User: The target is an ArsR/SmtB family transcription factor from Neorhizobium galegae: MTREFTFNAEKALARLELMSHPARYQVLEMVSGRELDVKTLVAAVGLKQSALSQHLKKLRDAGLVETRRDRQTIFYSCRDEAVGKILKTLSSLRSLRRIRS

The starting nanobody, numbered sequentially, is: QVQLVESGGGLVQAGGSLRLSCTASGYTLDGYNLAWYRQAPGKERELVAAITIGGFTAYADSVKGRFTISRDNTKNTVSLQMDSLKPEDTAVYYCNASKLRVDGPGAIEFWGQGTQVTVSS

Co-folded model of the target and the binder:
């Protein structure tokens, strides 16, 4: 079955803008393929909880992360396939090996 | 088939140290986010530590400052250095590898069989 590809430049640019901030990039990488709770994310990112909450809201509102509640704990995950591809591509750009001396 | 294999578990006295190691046969771990989970009797499996392909780390509050996760893509391993062990750390420890699928929805996830860590008082 043939699939029609549709490119939306506005969505692509919005995704890149959101990913460009170091805290949001770290969150997205950490929750790609895994969920983490807010307390763990706050400790890992090293921001005050109020500052991280603002970044998480931006990611949620853009649909780049999802939440799941388990009792009093809220977990974040990223299921955006494009984010995953971008992260993998960026990580591969650092493949040059140093020659040992 | 892909299998994750843990090693380094055992019996240790409180205050002691152990180093867990995990590797995969049949594929490389360098494209995966890696983690250690643990499950004590009667409790749910919980995250202990995680490390991403870019090297960001996260730790459960109960182990922060005592445990260190690391990865060595050259040796195709992820390790957990466990220092200042407490009886509360007694559990089966599981290696986990995950990434988002690129050819459909969801994630690709692999688990090890687990290795027992017992900390005596």
């Amino acid at each position: 079955m043939t699939r029609e590809f549709t490119f939306n430049a506005e969505k692509a640019l919005a995704r890149l803008e959101l990913m460009s901030h170091p805290a949001r990039y770290q969150v997205l990488e950490m929750v790609s393929g895994r969920e983490l709770d807010v307390k763990t994310l706050v400790a890992a990112v090293g921001l005050k909880q109020s500052a991280l909450s603002q970044h998480l809201k931006k990611l949620r509102d853009a649909g780049l992360v999802e939440t799941r509640r388990d009792r009093q704990t809220i977990f974040y995950s990223c299921r955006d396939e494009a984010v995953g591809k971008i992260l993998k591509t960026l990580s591969s750009l650092r493949s040059l090996r140093r020659i040992r001396s | 088939q892909v299998q994750l294999v843990e090693s380094g578990g055992g019996l240790v006295q409180a205050g002691g140290s152990l180093r867990l190691s995990c590797t995969a046969s049949g594929y490389t771990l360098d494209g995966y986010n890696l983690a250690w989970y643990r499950q004590a009797p009667g409790k749910e499996r919980e995250l202990v530590a995680a490390i991403t392909i870019g090297g960001f780390t996260a730790y459960a509050d109960s182990v922060k400052g005592r445990f260190t996760i690391s990865r060595d893509n050259t040796k195709n391993t992820v390790s957990l250095q466990m220092d200042s062990l407490k009886p509360e750390d007694t559990a089966v420890y599981y290696c986990n590898a995950s990434k988002l699928r690129v050819d459909g929805p969801g994630a690709i996830e692999f688990w090890g069989q687990g290795t027992q860590v017992t900390v005596s008082s």

Model: All structures and binding effects described here are computed, with nothing measured.

User: What do N33T and N96G do to the nanobody?

Model: Computed binding goes down sharply. The binder's Asn33 hydrogen-bonds to the backbone of target Glu29 and Ser32, and both asparagines bond to target Arg34. The variant has no reliable placement, perhaps because threonine and glycine cannot rebuild that network. The starting design remains the template, the best so far.

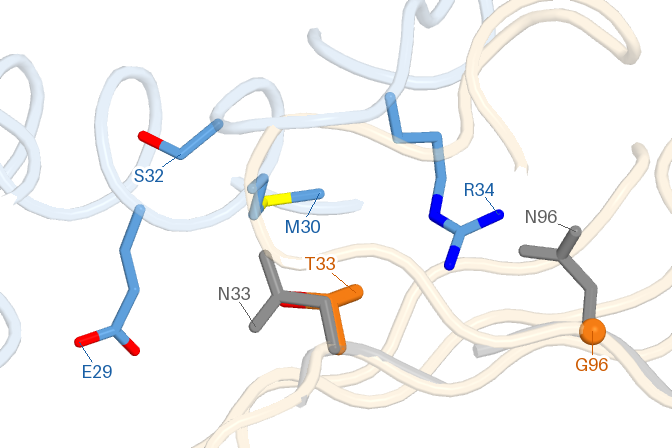
N33T and N96G overlaid on the template pose near Glu29 and Arg34, with old side chains gray, new ones orange and target residues blue. Here and below, any dashes link polar atoms that lie close in one sampled model; the text counts only contacts that most of the models share.

User: And the substitutions S98D and V102I?

Model: That is a far poorer predicted binder. In CDR3, Ser98 bonds to the target's Gly33 backbone and Arg34, while Val102 rests against target Lys85. Aspartate might seem suited to arginine, but no dependable complex emerges, and either substitution could be responsible.

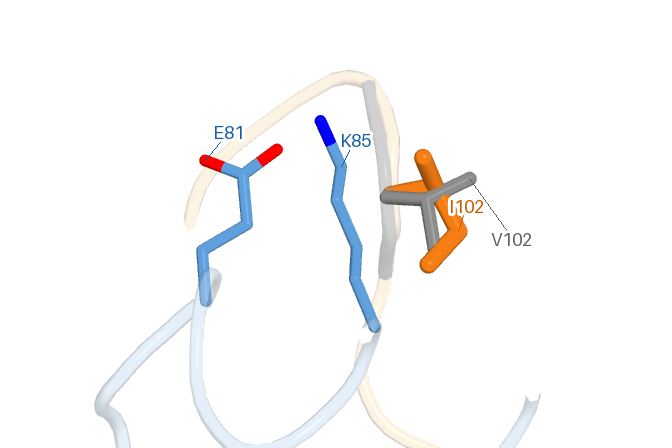
V102I overlaid on the template pose near target Glu81 and Lys85.

User: What about A50V with A58V, in CDR2?

Model: The pair is inferior by the score. Position 50 still only grazes target Arg34, while Val58 presses against target Met30, which alanine merely brushed. The contacts do not explain the loss.

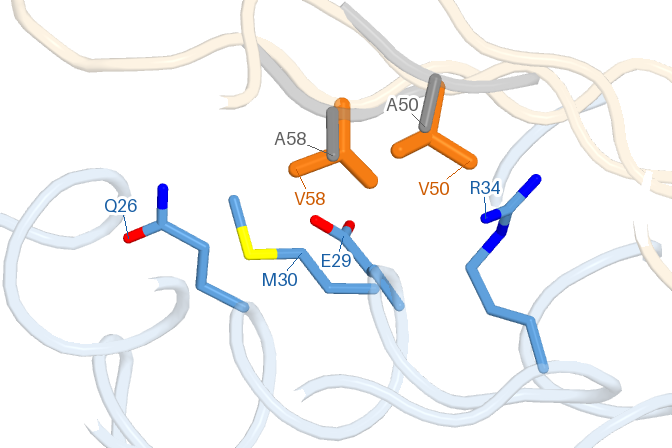
A50V and A58V near target Met30 and Arg34, with the old binder overlaid.

User: How do G54S and S98V fare?

Model: Computed binding falls a long way, with no trustworthy pose. Gly54's backbone bonds to target Glu29, and a side chain there may disturb the loop. Valine also removes Ser98's hydroxyl, so the cause is unresolved.

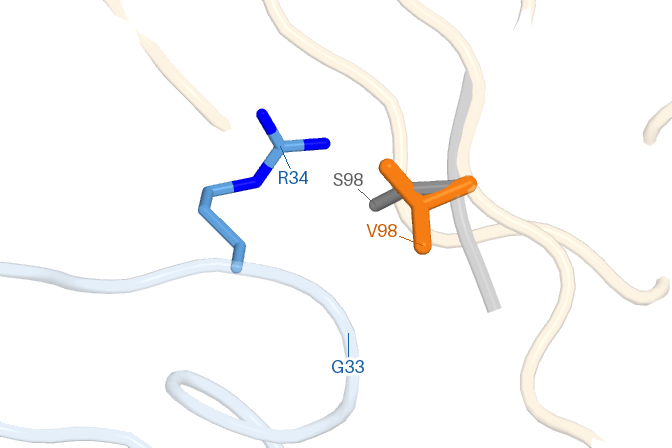
S98V overlaid on the template pose near target Gly33 and Arg34.

User: Suppose we take A58G and N96I.

Model: The result is much inferior by the score and cannot be placed with confidence. Ala58 only skims target Met30, Thr40 and Ala44. Losing Asn96's bond to target Arg34 is the likelier problem, since isoleucine's side chain cannot hydrogen-bond.

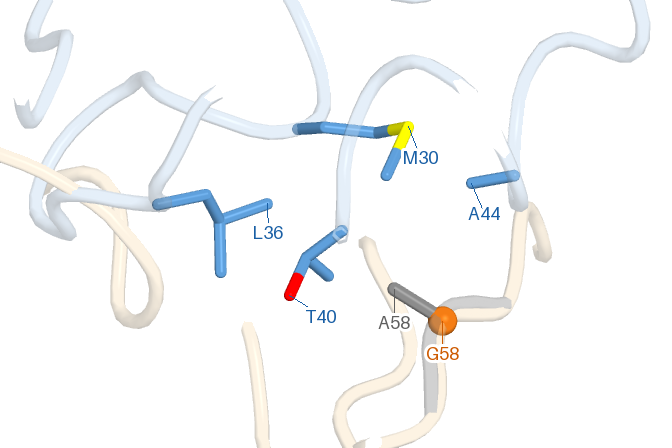
A58G overlaid on the template pose near target Met30, Thr40 and Ala44.

User: What happens with A50P and N96V?

Model: They make a much poorer predicted binder, with no settled pose. Valine cannot replace Asn96's bond to target Arg34. Ala50 hardly meets that arginine, but proline could distort the binder's strand.

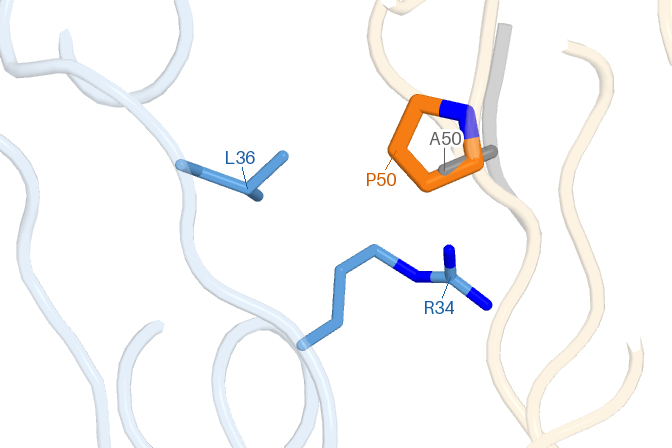
A50P overlaid on the template pose near target Arg34 and Leu36.

User: And S98D paired with D103T?

Model: Computed binding drops steeply, and the placement is uncertain. Asp103 had only a glancing contact with target Glu81. Both rounds containing S98D lose heavily, suggesting that aspartate fits badly beside target Gly33 and Arg34, though it is never tested alone.

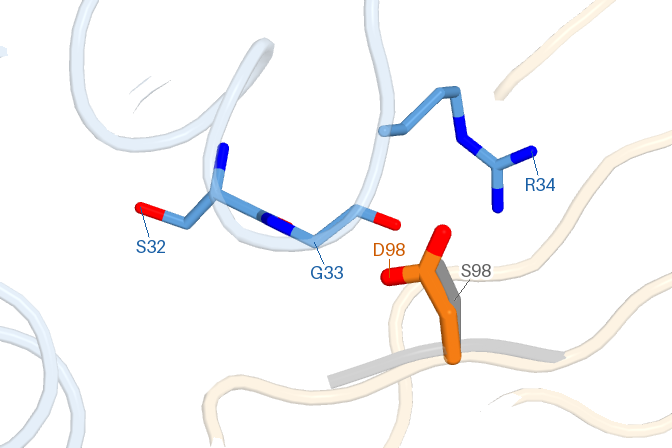
S98D overlaid on the template pose near target Ser32, Gly33 and Arg34.

User: What do A50Y and F56K give?

Model: This variant is far inferior by the score and lacks a credible pose. Phe56 lies against Tyr25, Gln26, Glu29 and Met30 on a target helix, a surface that flexible, charged lysine probably covers poorly. Tyrosine may also crowd Ala50's place near target Arg34.

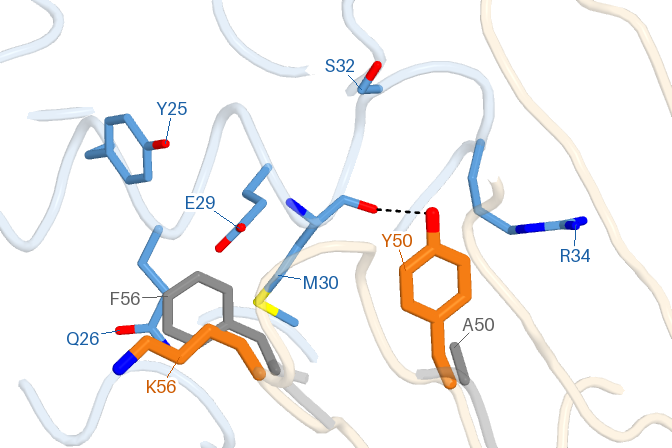
A50Y and F56K with target Tyr25, Gln26, Glu29, Met30 and Arg34.

User: How about combining A58V and S98V?

Model: Computed binding goes down greatly. Ala58's light touch on target Met30 and Ser98's bonds to target Gly33 and Arg34 give way to an unreliable pose. Val58 allowed a defined complex in round 3, so losing the serine may matter in this template.

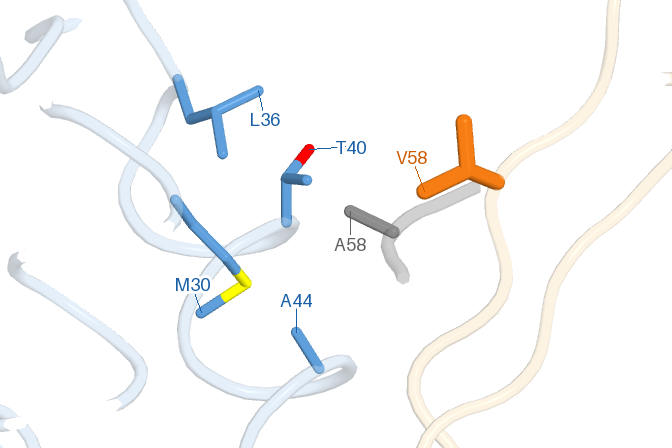
A58V with target Met30, Leu36, Thr40 and Ala44.

User: What follows from G54I and F56N?

Model: A far poorer predicted binder, with no convincing placement. Isoleucine adds bulk where Gly54's backbone meets target Glu29, and asparagine removes the ring covering the target helix. Either could unseat CDR2.

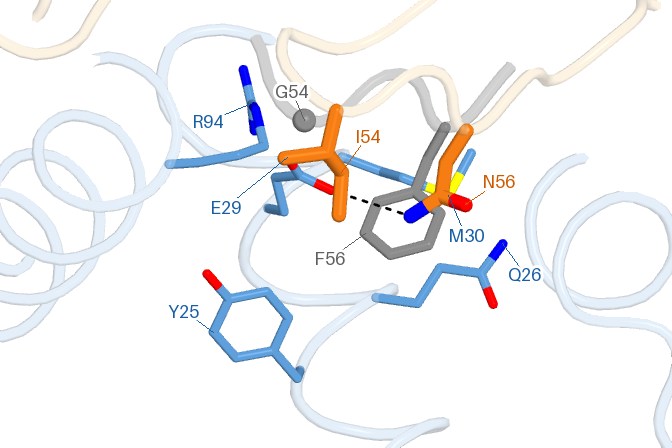
G54I and F56N with target Tyr25, Gln26, Glu29 and Met30.

User: And A50D with G54V?

Model: Computed binding goes down, and the nanobody sits differently. Val54 leans on target Glu29 and Leu87 in place of glycine's backbone bond. Asp50 forms no salt bridge with target Arg34, instead brushing target Arg94.

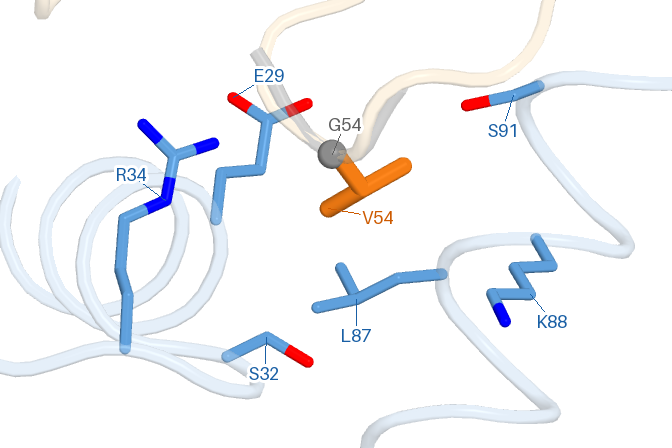
G54V near target Glu29 and Leu87, with the old binder overlaid.

User: Where do N33K and S98I lead?

Model: To a design much inferior by the score, with no reliable pose. Both remove polar groups that bonded to the target backbone around Ser32 and Gly33, and lysine may be repelled by target Arg34.

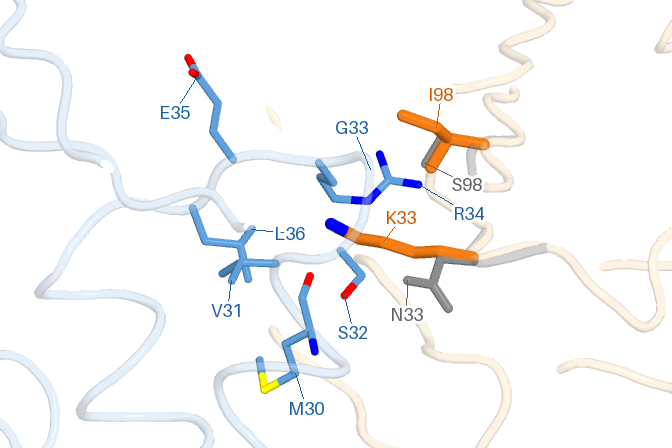
N33K and S98I overlaid on the template pose near target Ser32, Gly33 and Arg34.

User: What about N96W and S98H?

Model: Computed binding is far lower, and no firm pose appears. Two small partners of target Arg34 become rings, which may not fit around it. The starting design is still the template.

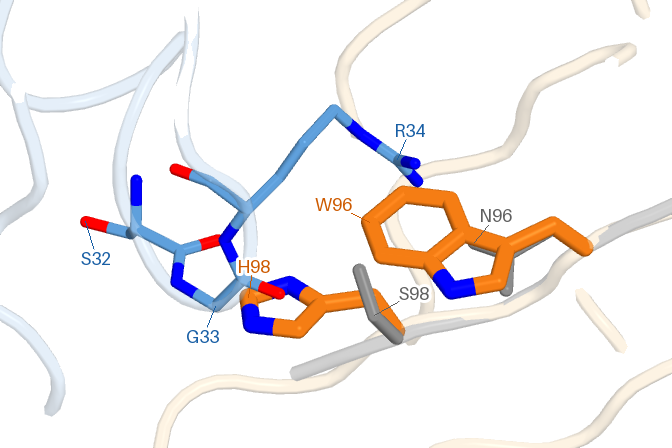
N96W and S98H overlaid on the template pose near target Gly33 and Arg34.

User: How do L100Y and R101P perform?

Model: They give a better predicted binder, which becomes the template. Leu100 lay against target Ser32, Gly33 and Arg79. In a shifted pose, Tyr100 bonds to Glu29 and nestles against it, Ser32, Gly84, Leu87 and Lys88. Arg101 only grazed target Glu81, whereas Pro101 sits on Ser32 and Arg79.

The binder's Val102 also gains target Gly84 and Lys88, and its Gly104 backbone bonds to Glu81. The larger ring and stiffer loop may cooperate, but their shares cannot be separated.

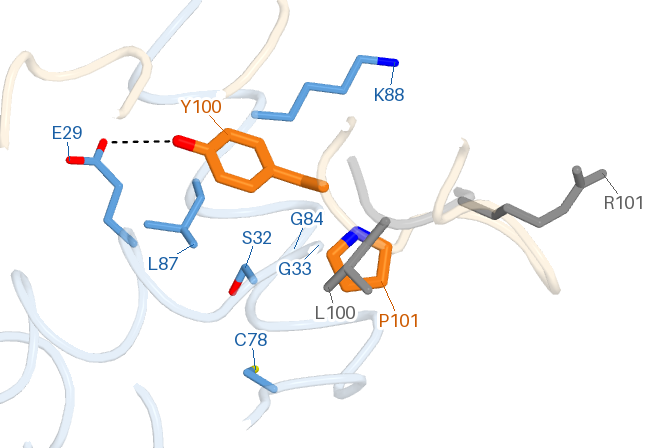
L100Y and R101P with target Glu29, Ser32, Gly84, Leu87 and Lys88.

User: What if those become Y100F and P101A?

Model: Computed binding is essentially unchanged, so the template stays. Phenylalanine keeps the ring's contacts without the bond to target Glu29, and alanine trades proline's packing for a backbone bond to target Ser32. The ring seems to matter more than its hydroxyl.

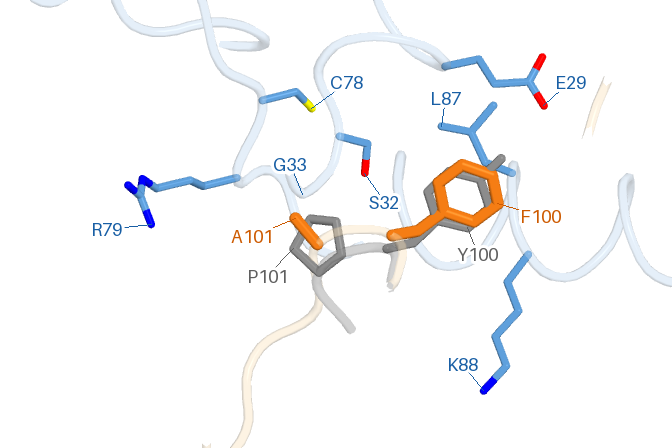
Y100F and P101A with target Glu29, Ser32, Arg79 and Leu87.

User: And Y59S with Y100D?

Model: That is a much poorer predicted binder. Position 59 skims target Thr40 either way, but Asp100 scarcely reaches target Ser32 and Gly84. Pro101 loses its packing and Asn33 its bond to Ser32, although binder Lys64 gains target Ala43. Losing the ring is the probable cause.

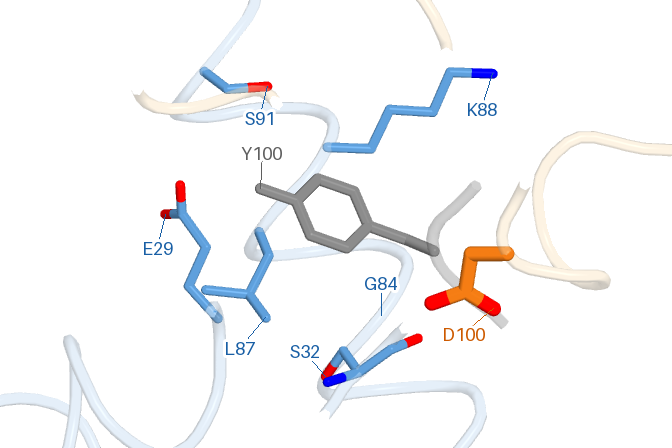
Y100D with target Glu29, Ser32, Gly84, Leu87 and Lys88.

User: What do L34A and K99Q change?

Model: The design is about level by the score and is not kept. Both positions stay marginal, 34 near target Arg34 and 99 near Ser32 and Gly33. Binder Ala107 gains contact with Gly33, while Asn33 loses its bonds to Ser32 and Arg34, which thus seem dispensable here.

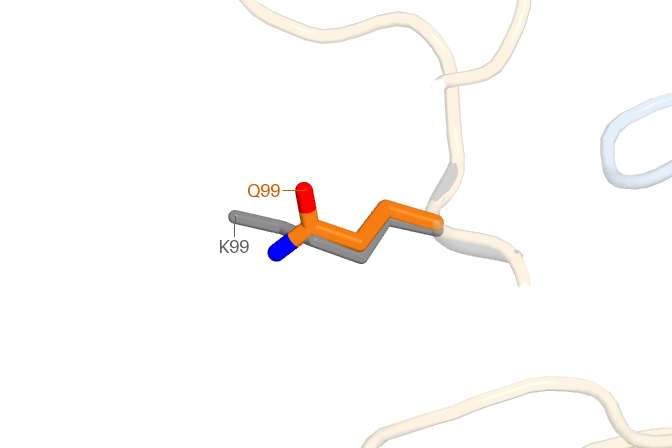
K99Q, with no target residue close enough to draw.

User: How do Y59F and P101M compare?

Model: Computed binding goes down. Phe59 still just brushes target Thr40, but Met101 holds no lasting contact where proline met target Ser32 and Arg79, and Val102 loses target Lys88. Since alanine was tolerated, position 101 may need a compact residue.

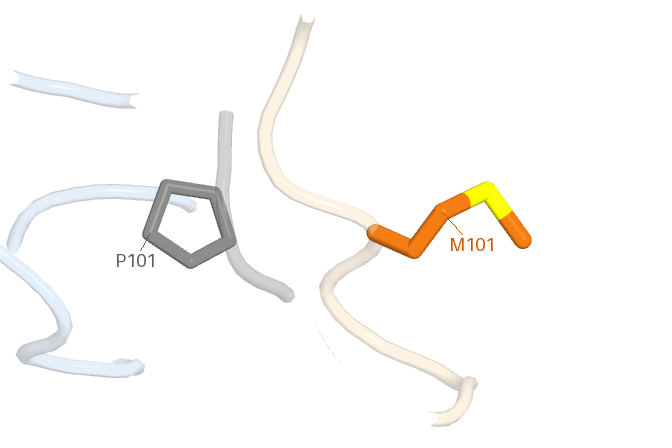
P101M with the old binder overlaid and no target residue close enough to draw.

User: What about S98V with I108P?

Model: This pair is superior by the score and becomes the template. Val98 keeps serine's packing against target Gly33 but gives up the bond to Arg34, and position 108 has no persistent target contact before or after. The contacts do not explain the gain. S98V appeared in heavy losses earlier, so its effect may depend on the accompanying substitutions or the remodelled CDR3.

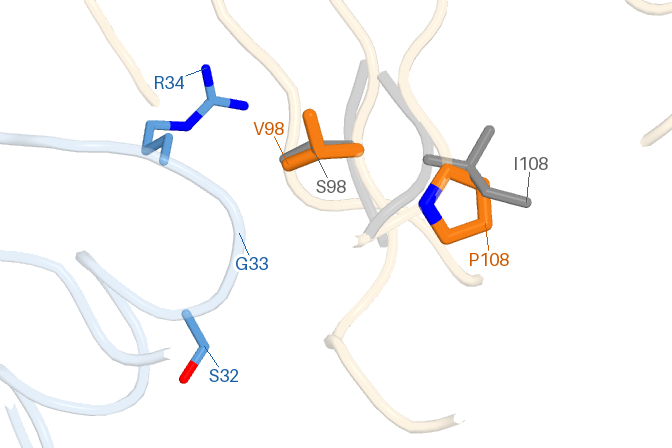
S98V and I108P with target Ser32, Gly33 and Arg34.

User: Which design is best overall, and what does this target want?

Model: The best carries S98V, L100Y, R101P and I108P, and is a far better predicted binder than the start, with a confidently modelled interface: QVQLVESGGGLVQAGGSLRLSCTASGYTLDGYNLAWYRQAPGKERELVAAITIGGFTAYADSVKGRFTISRDNTKNTVSLQMDSLKPEDTAVYYCNAVKYPVDGPGAPEFWGQGTQVTVSS

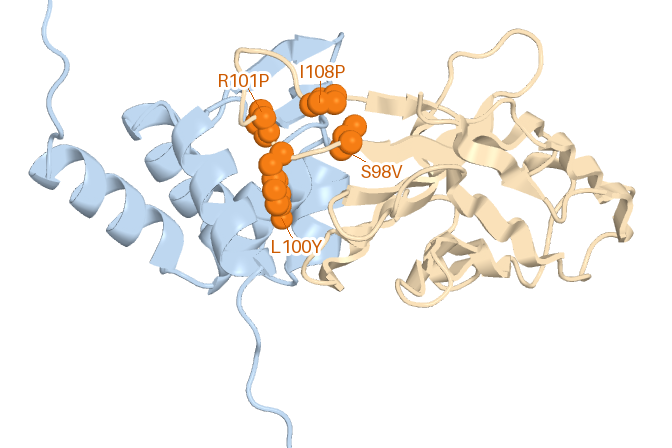
The final complex, target pale blue and binder pale orange, with side chains that differ from the start as orange spheres.

The predictions favor keeping the binder's polar Asn33, Tyr37 and Asn96 around target Arg34. In CDR2, they favor Thr52 and Gly54 bonding to target Glu29, and aromatic Phe56 on the helix from Tyr25 to Met30. Framework Asp61 supplies a salt bridge to target Lys39.

In CDR3, they favor an aromatic ring at 100 reaching target Leu87 and Lys88, a compact residue at 101 beside Ser32, and Val102 against Gly84, Lys85 and Lys88. Serine or, in the final setting, valine suits position 98.

Because substitutions came in pairs, the cautions are inferences: avoid replacing Ala50, Gly54, Phe56 or Asn96, putting aspartate at 98 or 100, or placing a long side chain at 101.